User: The target is a glutathione S-transferase domain-containing protein from Alphaproteobacteria: MLTIHCLAYSRAIRLIWLMEDLGQPYTVVTYDRTASFRAPESLAKVHPLGKSPVIEDRDIMIAESATCLRYITDRYGDTHHHPSPGSAEAVHHEELLDYVESSFAEVAMGVLLPALKGEEATQAASRAMAQHLDYLTQKLPEQGLLFGDTATLADIQFSYILANLAAISALENAPRVARYWTDLQQQPGYQAAVAKVGPMAPSF
The starting nanobody, numbered sequentially along its chain, is: QVQLQESGGGLVQAGGSLRLSCAASGNTFSIFAMGWYRQAPGKEREFVAGIMIGYTKYADSVKGRFTISRDNAKNTVYLQMNSLKPEDTAVYYCAARSQSYPGPYWGQGTQVTVSS

This is the structural model for those sequences.
């Protein structure tokens, strides 16, 4: 049985969303953040980096949310959370799936970290954030998700970063992205994950 | 469970100032956000100001006039209200959010009345 180690307000909630969509049995071990809103030391006993997500499946322990998402879809033979193999859409889906944590998250941290410290982001960080929100805007349809009306792994991957940006009102000047975030929250798997383990980002 | 106690409300003339306080007690370890909402008679409760970890946010109607701050050692949040207008008249509610409870905790509210 697959086990998900889930820190509150973390990337691990992406995996809960996918498992809820698949309807497969799984176990969740939850971790609260410390008073300083950091991961607890008990999580380091599970994985050396002390971060979430970490999944266990039989003798395999895997970190990195994109790797975990791909592992889960392969394990259960899922064909609904990615475009058809060999299609042009599949190539772009892989590009976006990697982009989220390799580029978008780094740029987002440039505005998220200062905001959570009560500080302003630098002009350079703000311009980079605007540039990447414009990039995402161009990838999105006027209505719907990245690759249709139901979430793929790329949509699930984006959700955590967008939840955190929305929490600090960073989507106000990117209306198509703000609409996209609203649509992600309407997905049944997202709602089930939040009901089970809480939201992806703290909010007022 | 978390208990919230507001204080500092009252009657003030337009242009005046008030400082509201909200002290949190009980299981306050996991509180990550505190803030203020207000409700005027016959209207819906509306967000006024909040502090989430270190991030502050204000409703447009109060930006530049109200300032939220937090004393982490006392688990107390303050709302400094300057340049008060009759439109600010409402019951002001403190709210807090914790990791262990899905909804906000609410205080009982404190009346703020701004006379012309």
């Amino acid at each position: 049985m697959l086990t998900i180690h889930c820190l509150a307000y973390s990337r691990a909630i992406r995996l809960i969303w996918l498992m809820e969509d698949l309807g497969q049995p799984y176990t969740v071990v939850t971790y609260d953040r410390t008073a300083s809103f950091r991961a607890p030391e008990s999580l380091a006993k599970v994985h050396p980096l002390g971060k979430s997500p970490v999944i266990e499946d039989r003798d395999i322990m895997i970190a990195e949310s994109a790797t975990c998402l791909r592992y889960i879809t392969d394990r259960y033979g899922d064909t609904h959370h990615h475009p058809s193999p060999g299609s042009a859409e599949a190539v772009h889906h892989e590009e976006l799936l990697d982009y989220v944590e390799s580029s978008f998250a780094e740029v987002a941290m440039g505005v998220l970290l200062p905001a959570l410290k009560g500080e302003e982001a630098t002009q350079a960080a703000s311009r980079a954030m605007a540039q990447h929100l414009d990039y995402l805007t161009q990838k999105l349809p006027e209505q719907g998700l990245l690759f249709g009306d139901t979430a793929t792994l790329a949509d699930i991957q984006f959700s955590y970063i967008l939840a955190n940006l929305a929490a600090i009102s960073a989507l106000e000047n990117a209306p198509r992205v703000a609409r996209y975030w609203t649509d992600l929250q309407q997905q049944p798997g997202y709602q089930a994950a939040v009901a089970k383990v809480g939201p992806m980002a703290p909010s007022f | 469970q978390v208990q919230l106690q507001e204080s500092g409300g009252g009657l003030v003339q337009a242009g005046g100032s008030l400082r509201l306080s909200c002290a949190a007690s009980g299981n306050t370890f996991s509180i990550f956000a505190m803030g203020w909402y207000r409700q005027a008679p016959g209207k819906e409760r509306e967000f006024v100001a909040g502090i989430m970890i270190g991030y502050t946010k204000y409703a447009d109607s109060v930006k530049g006039r109200f300032t939220i701050s937090r004393d982490n050692a006392k688990n107390t949040v303050y709302l400094q209200m300057n340049s008060l207008k009759p439109e600010d008249t409402a019951v002001y509610y403190c709210a807090a959010r914790s990791q262990s409870y899905p909804g906000p905790y609410w205080g009982q509210g404190t009346q703020v009345t701004v006379s012309s």

Expert: All structures and binding effects here are computed, not measured.

User: The first round changes Tyr55 to Phe in CDR2. The tyrosine lies against target Ala115, Leu116, Ile168 and Phe204 and hydrogen-bonds to the Ile168 backbone. Would this count as affinity maturation?

Expert: No, predicted affinity erodes sharply, so the parent sequence stays. The variant has no reliable pose, but since Phe lacks only the hydroxyl, that group's hydrogen bond probably matters.

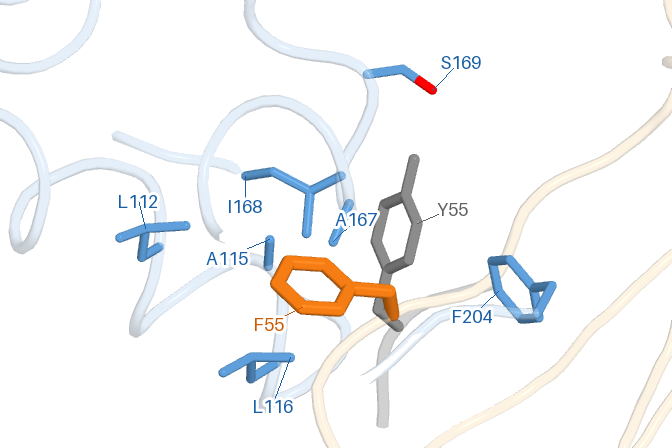
Tyr55 to Phe is overlaid on the parent's pose, with the old side chain gray, the new one orange and target residues, including Leu116 and Ile168, blue. Only one of the repeated predictions is pictured each time, with dashes for its possible hydrogen bonds; a bond that most other predictions lack is treated as absent in the text.

User: Tyr101 in CDR3 has no steady target contact. Does Tyr101 to Ser reduce binding?

Expert: No, predicted binding increases, and Ser101 joins the parent sequence. Serine makes no steady contact either. Binder Ile53 now reaches target Leu116, but the contacts do not clearly explain the gain.

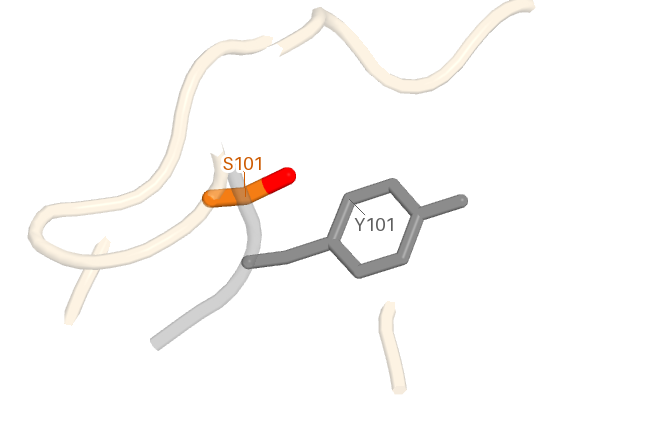
Tyr101 to Ser is shown with no target residue near enough to draw.

User: Ile53 in CDR2 touches target Phe37 and Leu116. Does the Ile53 to Phe variant gain or lose affinity?

Expert: It is predicted to gain a great deal, and the substitution is kept. Phe53 holds both contacts and adds target Pro202. An aromatic ring probably fills this hydrophobic patch better than a smaller, branched side chain.

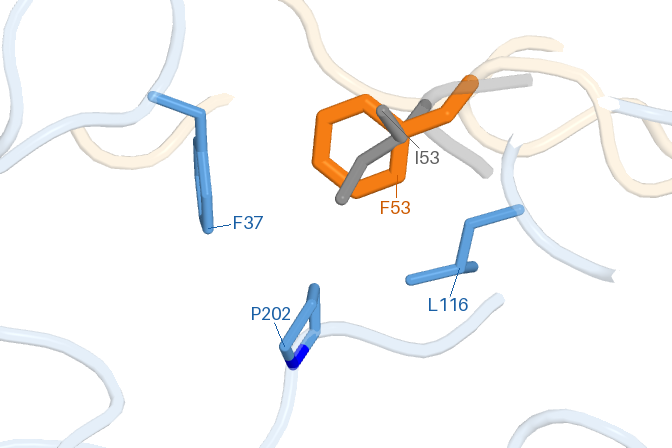
Ile53 to Phe is shown with target Phe37, Leu116 and Pro202.

User: Gly54 in CDR2 shares a backbone hydrogen bond with target Leu116. Gln99 in CDR3 touches target Tyr9, Asp32 and Arg33, bonding to the Arg33 backbone. Were the binder to carry Gly54 to Trp and Gln99 to Ala, how would it fare?

Expert: Likely worse than the parent sequence, so neither is kept. Trp54 retains the backbone bond and meets target Lys117, while Ala99 trades glutamine's contacts for target Phe37. The lost hydrogen bond may be responsible, but the two effects cannot be separated.

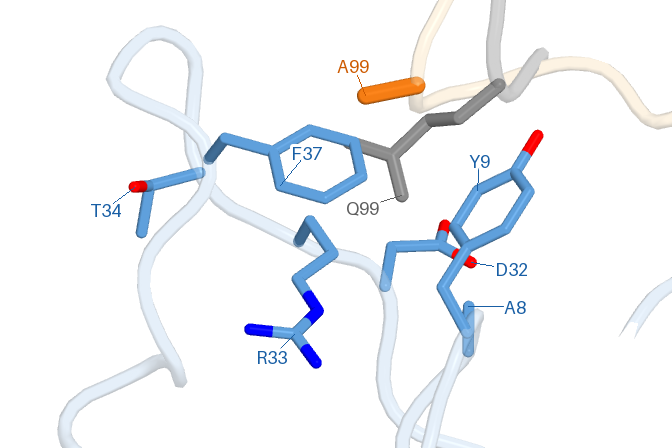
Gln99 to Ala is shown with target Tyr9, Asp32, Arg33 and Phe37.

User: In CDR3, Arg97 rests on target Phe204 and bonds to its backbone and that of Ser203, while Ser100 has no steady contact. Do Arg97 to Ser and Ser100 to Arg together weaken the interaction?

Expert: No, the modelled interaction tightens, and both carry forward. Arg100 forms a salt bridge with target Asp32. Ser97 only grazes the target, while binder Ala33 settles against target Pro202 and Ser203. Charge pairing and reduced crowding could each contribute.

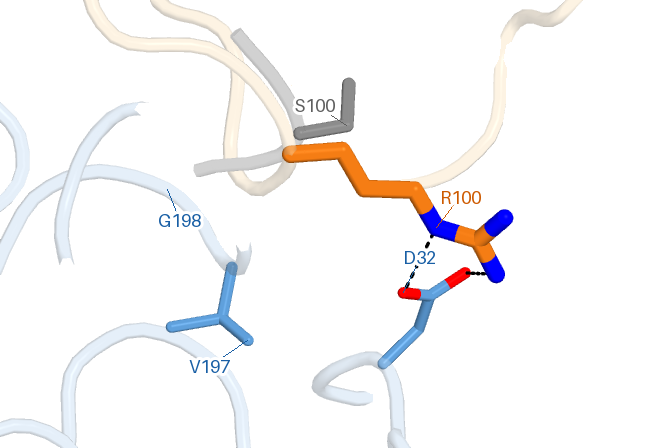
Ser100 to Arg is shown near target Asp32, with the old binder overlaid on the new pose.

User: Binder Tyr55 now also hydrogen-bonds to target Ser169. Would Tyr55 to Val mature affinity?

Expert: No, computed affinity falls steeply, and Tyr55 stays. Valine still touches target Ala115, Ile168 and Phe204 but loses Leu116 and both hydrogen bonds. Binder Lys57 also loses its links to target Ser169 and Glu172. A short, nonpolar side chain seems unable to support this network.

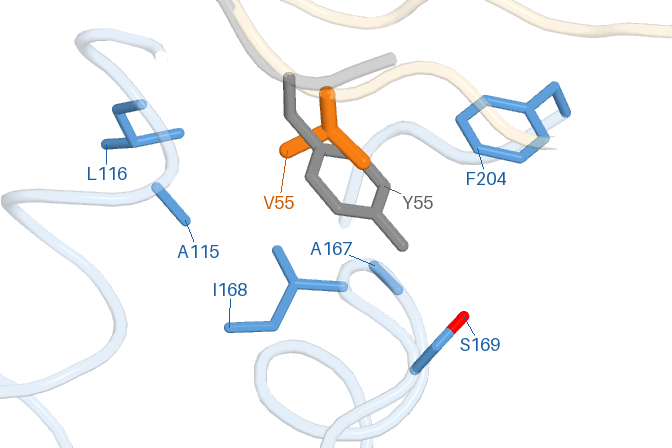
Tyr55 to Val is shown with target Ala115, Leu116, Ile168, Ser169 and Phe204.

User: Ser30 in CDR1 bonds to the backbone of target Ala35, and binder Arg100 pairs with target Asp32. Does combining Ser30 to Tyr with Arg100 to Ala reduce binding?

Expert: Yes, it reduces predicted binding, and both are dropped. Tyr30 lies against target Thr34 and Ala35 without the hydrogen bond, and Ala100 has no steady contact. Either lost polar interaction could explain the decline.

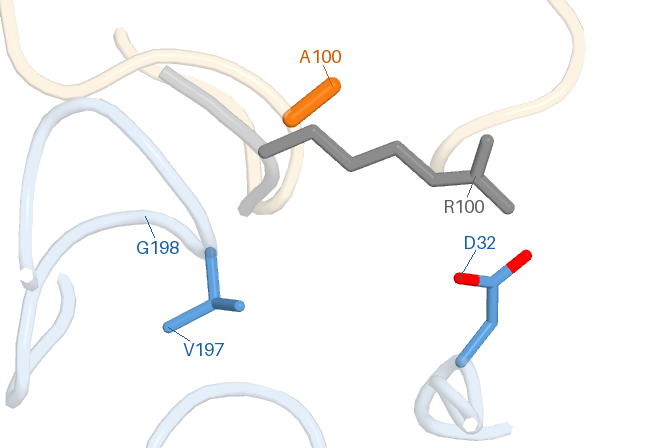
Arg100 to Ala is shown with target Asp32, Val197 and Gly198.

User: Ser98 in CDR3 hydrogen-bonds through its backbone to target Tyr9. Explain whether Ser98 to Lys gains or loses affinity.

Expert: Neither; predicted affinity is about the same, and the parent sequence stands. Lys98 keeps the bond, which needs no particular side chain, and that probably explains the tolerance.

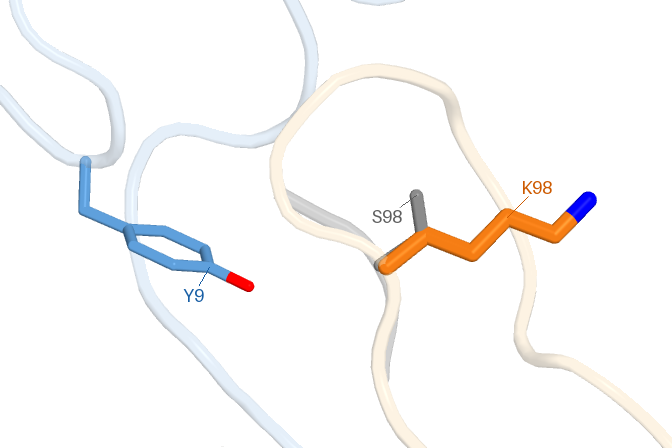
Ser98 to Lys is shown beside target Tyr9.

User: Phe29 in CDR1 has no steady target contact in the current parent sequence. How would the binder fare with Phe29 to Ser?

Expert: Likely far worse, so Phe29 remains. Serine also lacks steady contact, but the pose shifts, and binder Phe32 loses target Arg33 and Phe37. Phe29 may brace the loop so that its neighbours can reach the target.

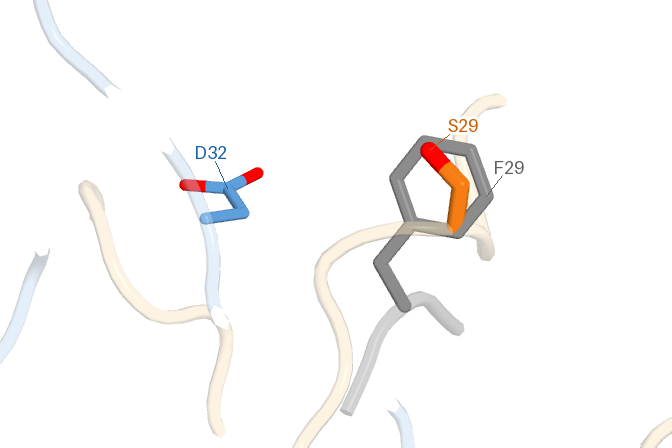
Phe29 to Ser is shown with target Asp32.

User: Met52 in CDR2 sits among target Leu116, Ala167, Pro202 and Phe204. Does Met52 to Leu weaken the interaction?

Expert: Yes, the predicted interaction is much weaker, and Met52 is retained. No dependable pose emerges to explain why. Flexible, unbranched methionine may fit a space that branched leucine cannot.

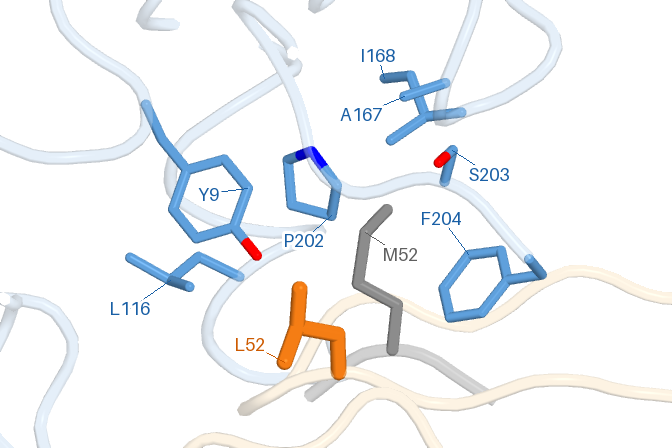
Met52 to Leu is shown with target Leu116, Ala167, Pro202 and Phe204.

User: Binder Gln99 now touches target Ala8, Tyr9 and Asp32, with hydrogen bonds to Tyr9 and the Arg33 backbone. Would Gln99 to Asn be an affinity-maturing substitution?

Expert: No, it erodes predicted affinity and is set aside. Asn99 keeps only the bond to target Arg33. With one methylene fewer, it probably cannot make that bond and also lie against the neighbouring residues.

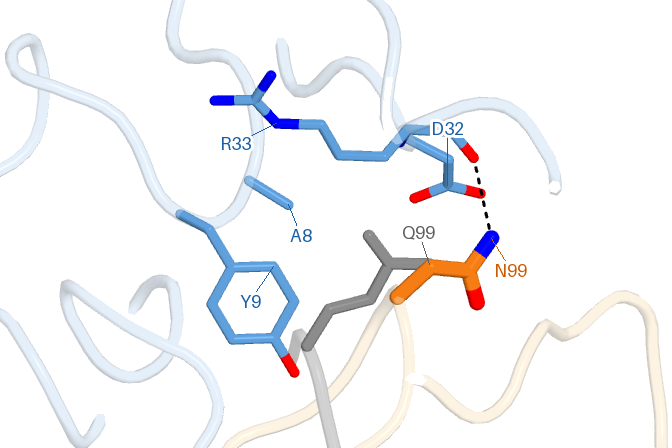
Gln99 to Asn is shown with target Ala8, Tyr9, Asp32 and Arg33.

User: Binder Ser97 just brushes target Tyr9, Pro202 and Ser203. Does Ser97 to Leu reduce binding?

Expert: Yes, computed binding drops, so Ser97 stays. Leucine reaches target Phe204, but binder Ala33 loses target Pro202 and Ser203, and binder Phe32 loses target Arg33. Those contacts were also absent with Arg97, suggesting that bulk here holds CDR1 away from the target.

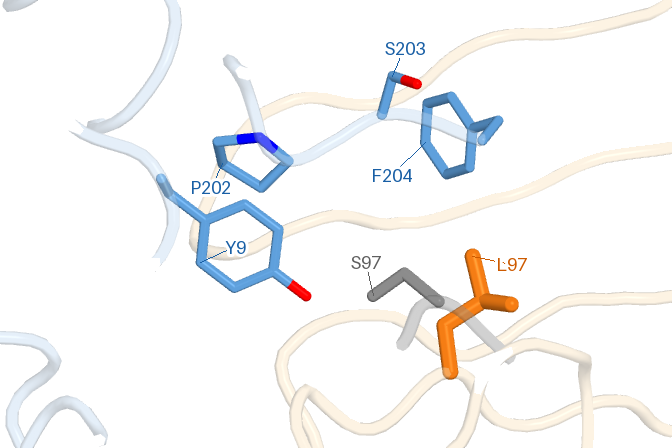
Ser97 to Leu is shown with target Tyr9, Pro202, Ser203 and Phe204.

User: Binder Tyr55 rests on target Ala115, Leu116, Ile168 and Phe204, bonding to Ile168 and Ser169. Does Tyr55 to Arg gain or lose affinity?

Expert: It is predicted to lose heavily and is discarded. Its pose is too uncertain to read contacts from. Arginine can donate hydrogen bonds, but its charged, flexible chain probably suits this largely hydrophobic site poorly.

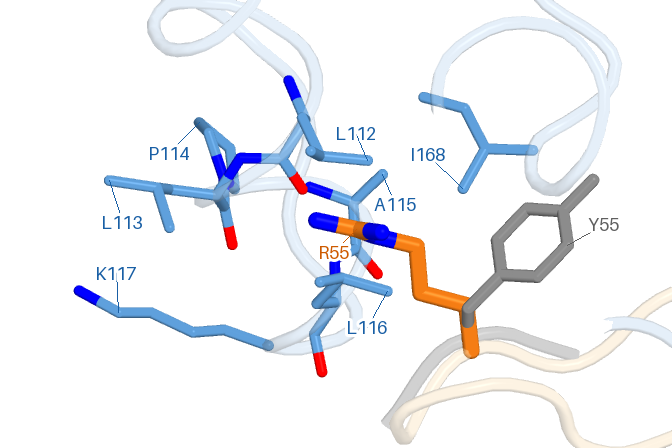
Tyr55 to Arg is overlaid on the parent's pose near target Ala115, Leu116, Lys117 and Ile168.

User: Binder Phe53 currently touches target Phe37 and Leu116. Were the binder to carry Phe53 to Trp, how would it fare?

Expert: Likely on par with the parent sequence, which keeps Phe53. Tryptophan holds both contacts and reaches target Pro202 without a clear benefit. The patch appears satisfied by either aromatic side chain.

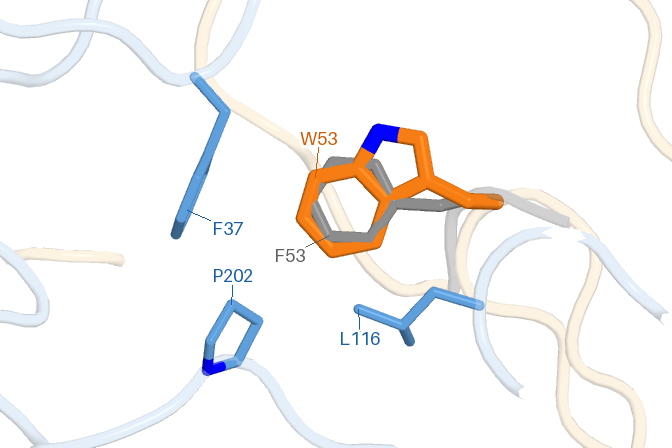
Phe53 to Trp is shown with target Phe37, Leu116 and Pro202.

User: Binder Gln99 lies against target Ala8, Tyr9 and Asp32, bonding to Tyr9 and Arg33. Does Gln99 to Leu weaken the interaction?

Expert: Yes, the modelled interaction weakens greatly, and Gln99 stays. Leucine touches target Tyr9, Arg33 and Phe37 but makes neither hydrogen bond, and binder Phe32 loses target Arg33 and Phe37. Taken with Asn99, this suggests the site needs both glutamine's amide and its reach.

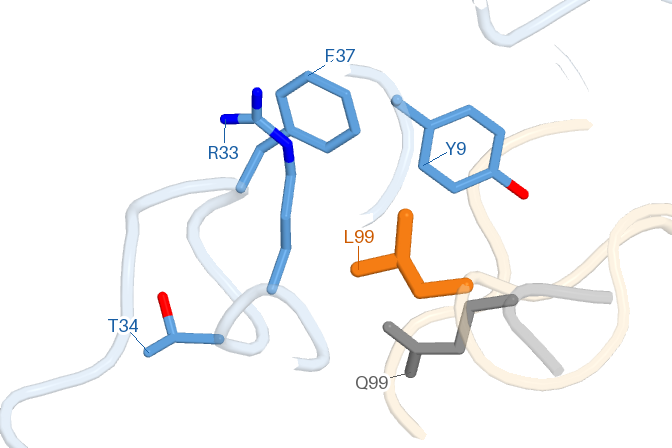
Gln99 to Leu is shown near target Tyr9, Arg33 and Phe37, with the old binder overlaid on the new pose.

User: In the current parent sequence, Tyr55 bonds to both target Ile168 and Ser169. Would Tyr55 to Phe mature affinity in this setting?

Expert: No, predicted affinity again erodes sharply, and tyrosine is kept. The ring still rests on target Ala115, Leu116, Ile168 and Phe204, but both hydrogen bonds vanish. That points to the hydroxyl as a major contributor.

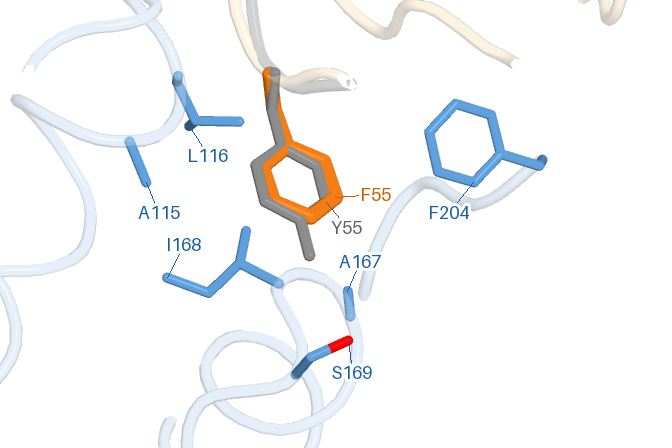
Tyr55 to Phe is shown with target Ala115, Leu116, Ile168, Ser169 and Phe204.

User: Which design comes out best overall?

Expert: The one carrying Ile53 to Phe, Arg97 to Ser, Ser100 to Arg and Tyr101 to Ser. It has a confidently modelled interface and is predicted to bind far better than the start.

Its sequence is: QVQLQESGGGLVQAGGSLRLSCAASGNTFSIFAMGWYRQAPGKEREFVAGIMFGYTKYADSVKGRFTISRDNAKNTVYLQMNSLKPEDTAVYYCAASSQRSPGPYWGQGTQVTVSS

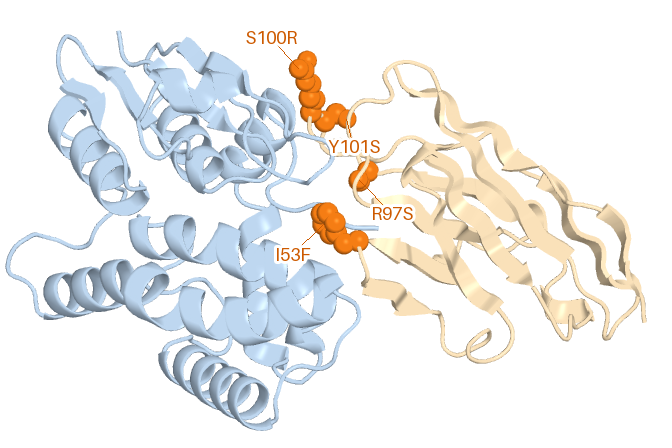
The final complex shows the target in pale blue and the binder in pale orange, with side chains that differ from the start as orange spheres.

User: What does this target want from a binder?

Expert: The predictions favor a CDR2 fitted to the hydrophobic surface around target Phe37, Leu116, Ile168 and Phe204. That means methionine at binder position 52, an aromatic Phe or Trp at 53, and tyrosine at 55, whose hydroxyl reaches target Ile168 and Ser169. Nearby, binder Lys57 pairs with target Glu172.

In CDR3, they favor glutamine at 99 to bond with the backbone of target Arg33. They also favor a small serine at 97 together with arginine at 100 facing target Asp32, though the arginine's contribution is never isolated. Position 98 accepts Ser or Lys, and 101 does better with Ser than Tyr. In CDR1, they favor keeping Phe29, apparently to hold binder Phe32 and Ala33 against the target.

They disfavor losing the hydroxyl at binder position 55, leucine at 52, a shorter or nonpolar side chain at 99, and bulk at 97. Even conservative substitutions, or changes to a residue with no steady target contact, can carry a large predicted cost.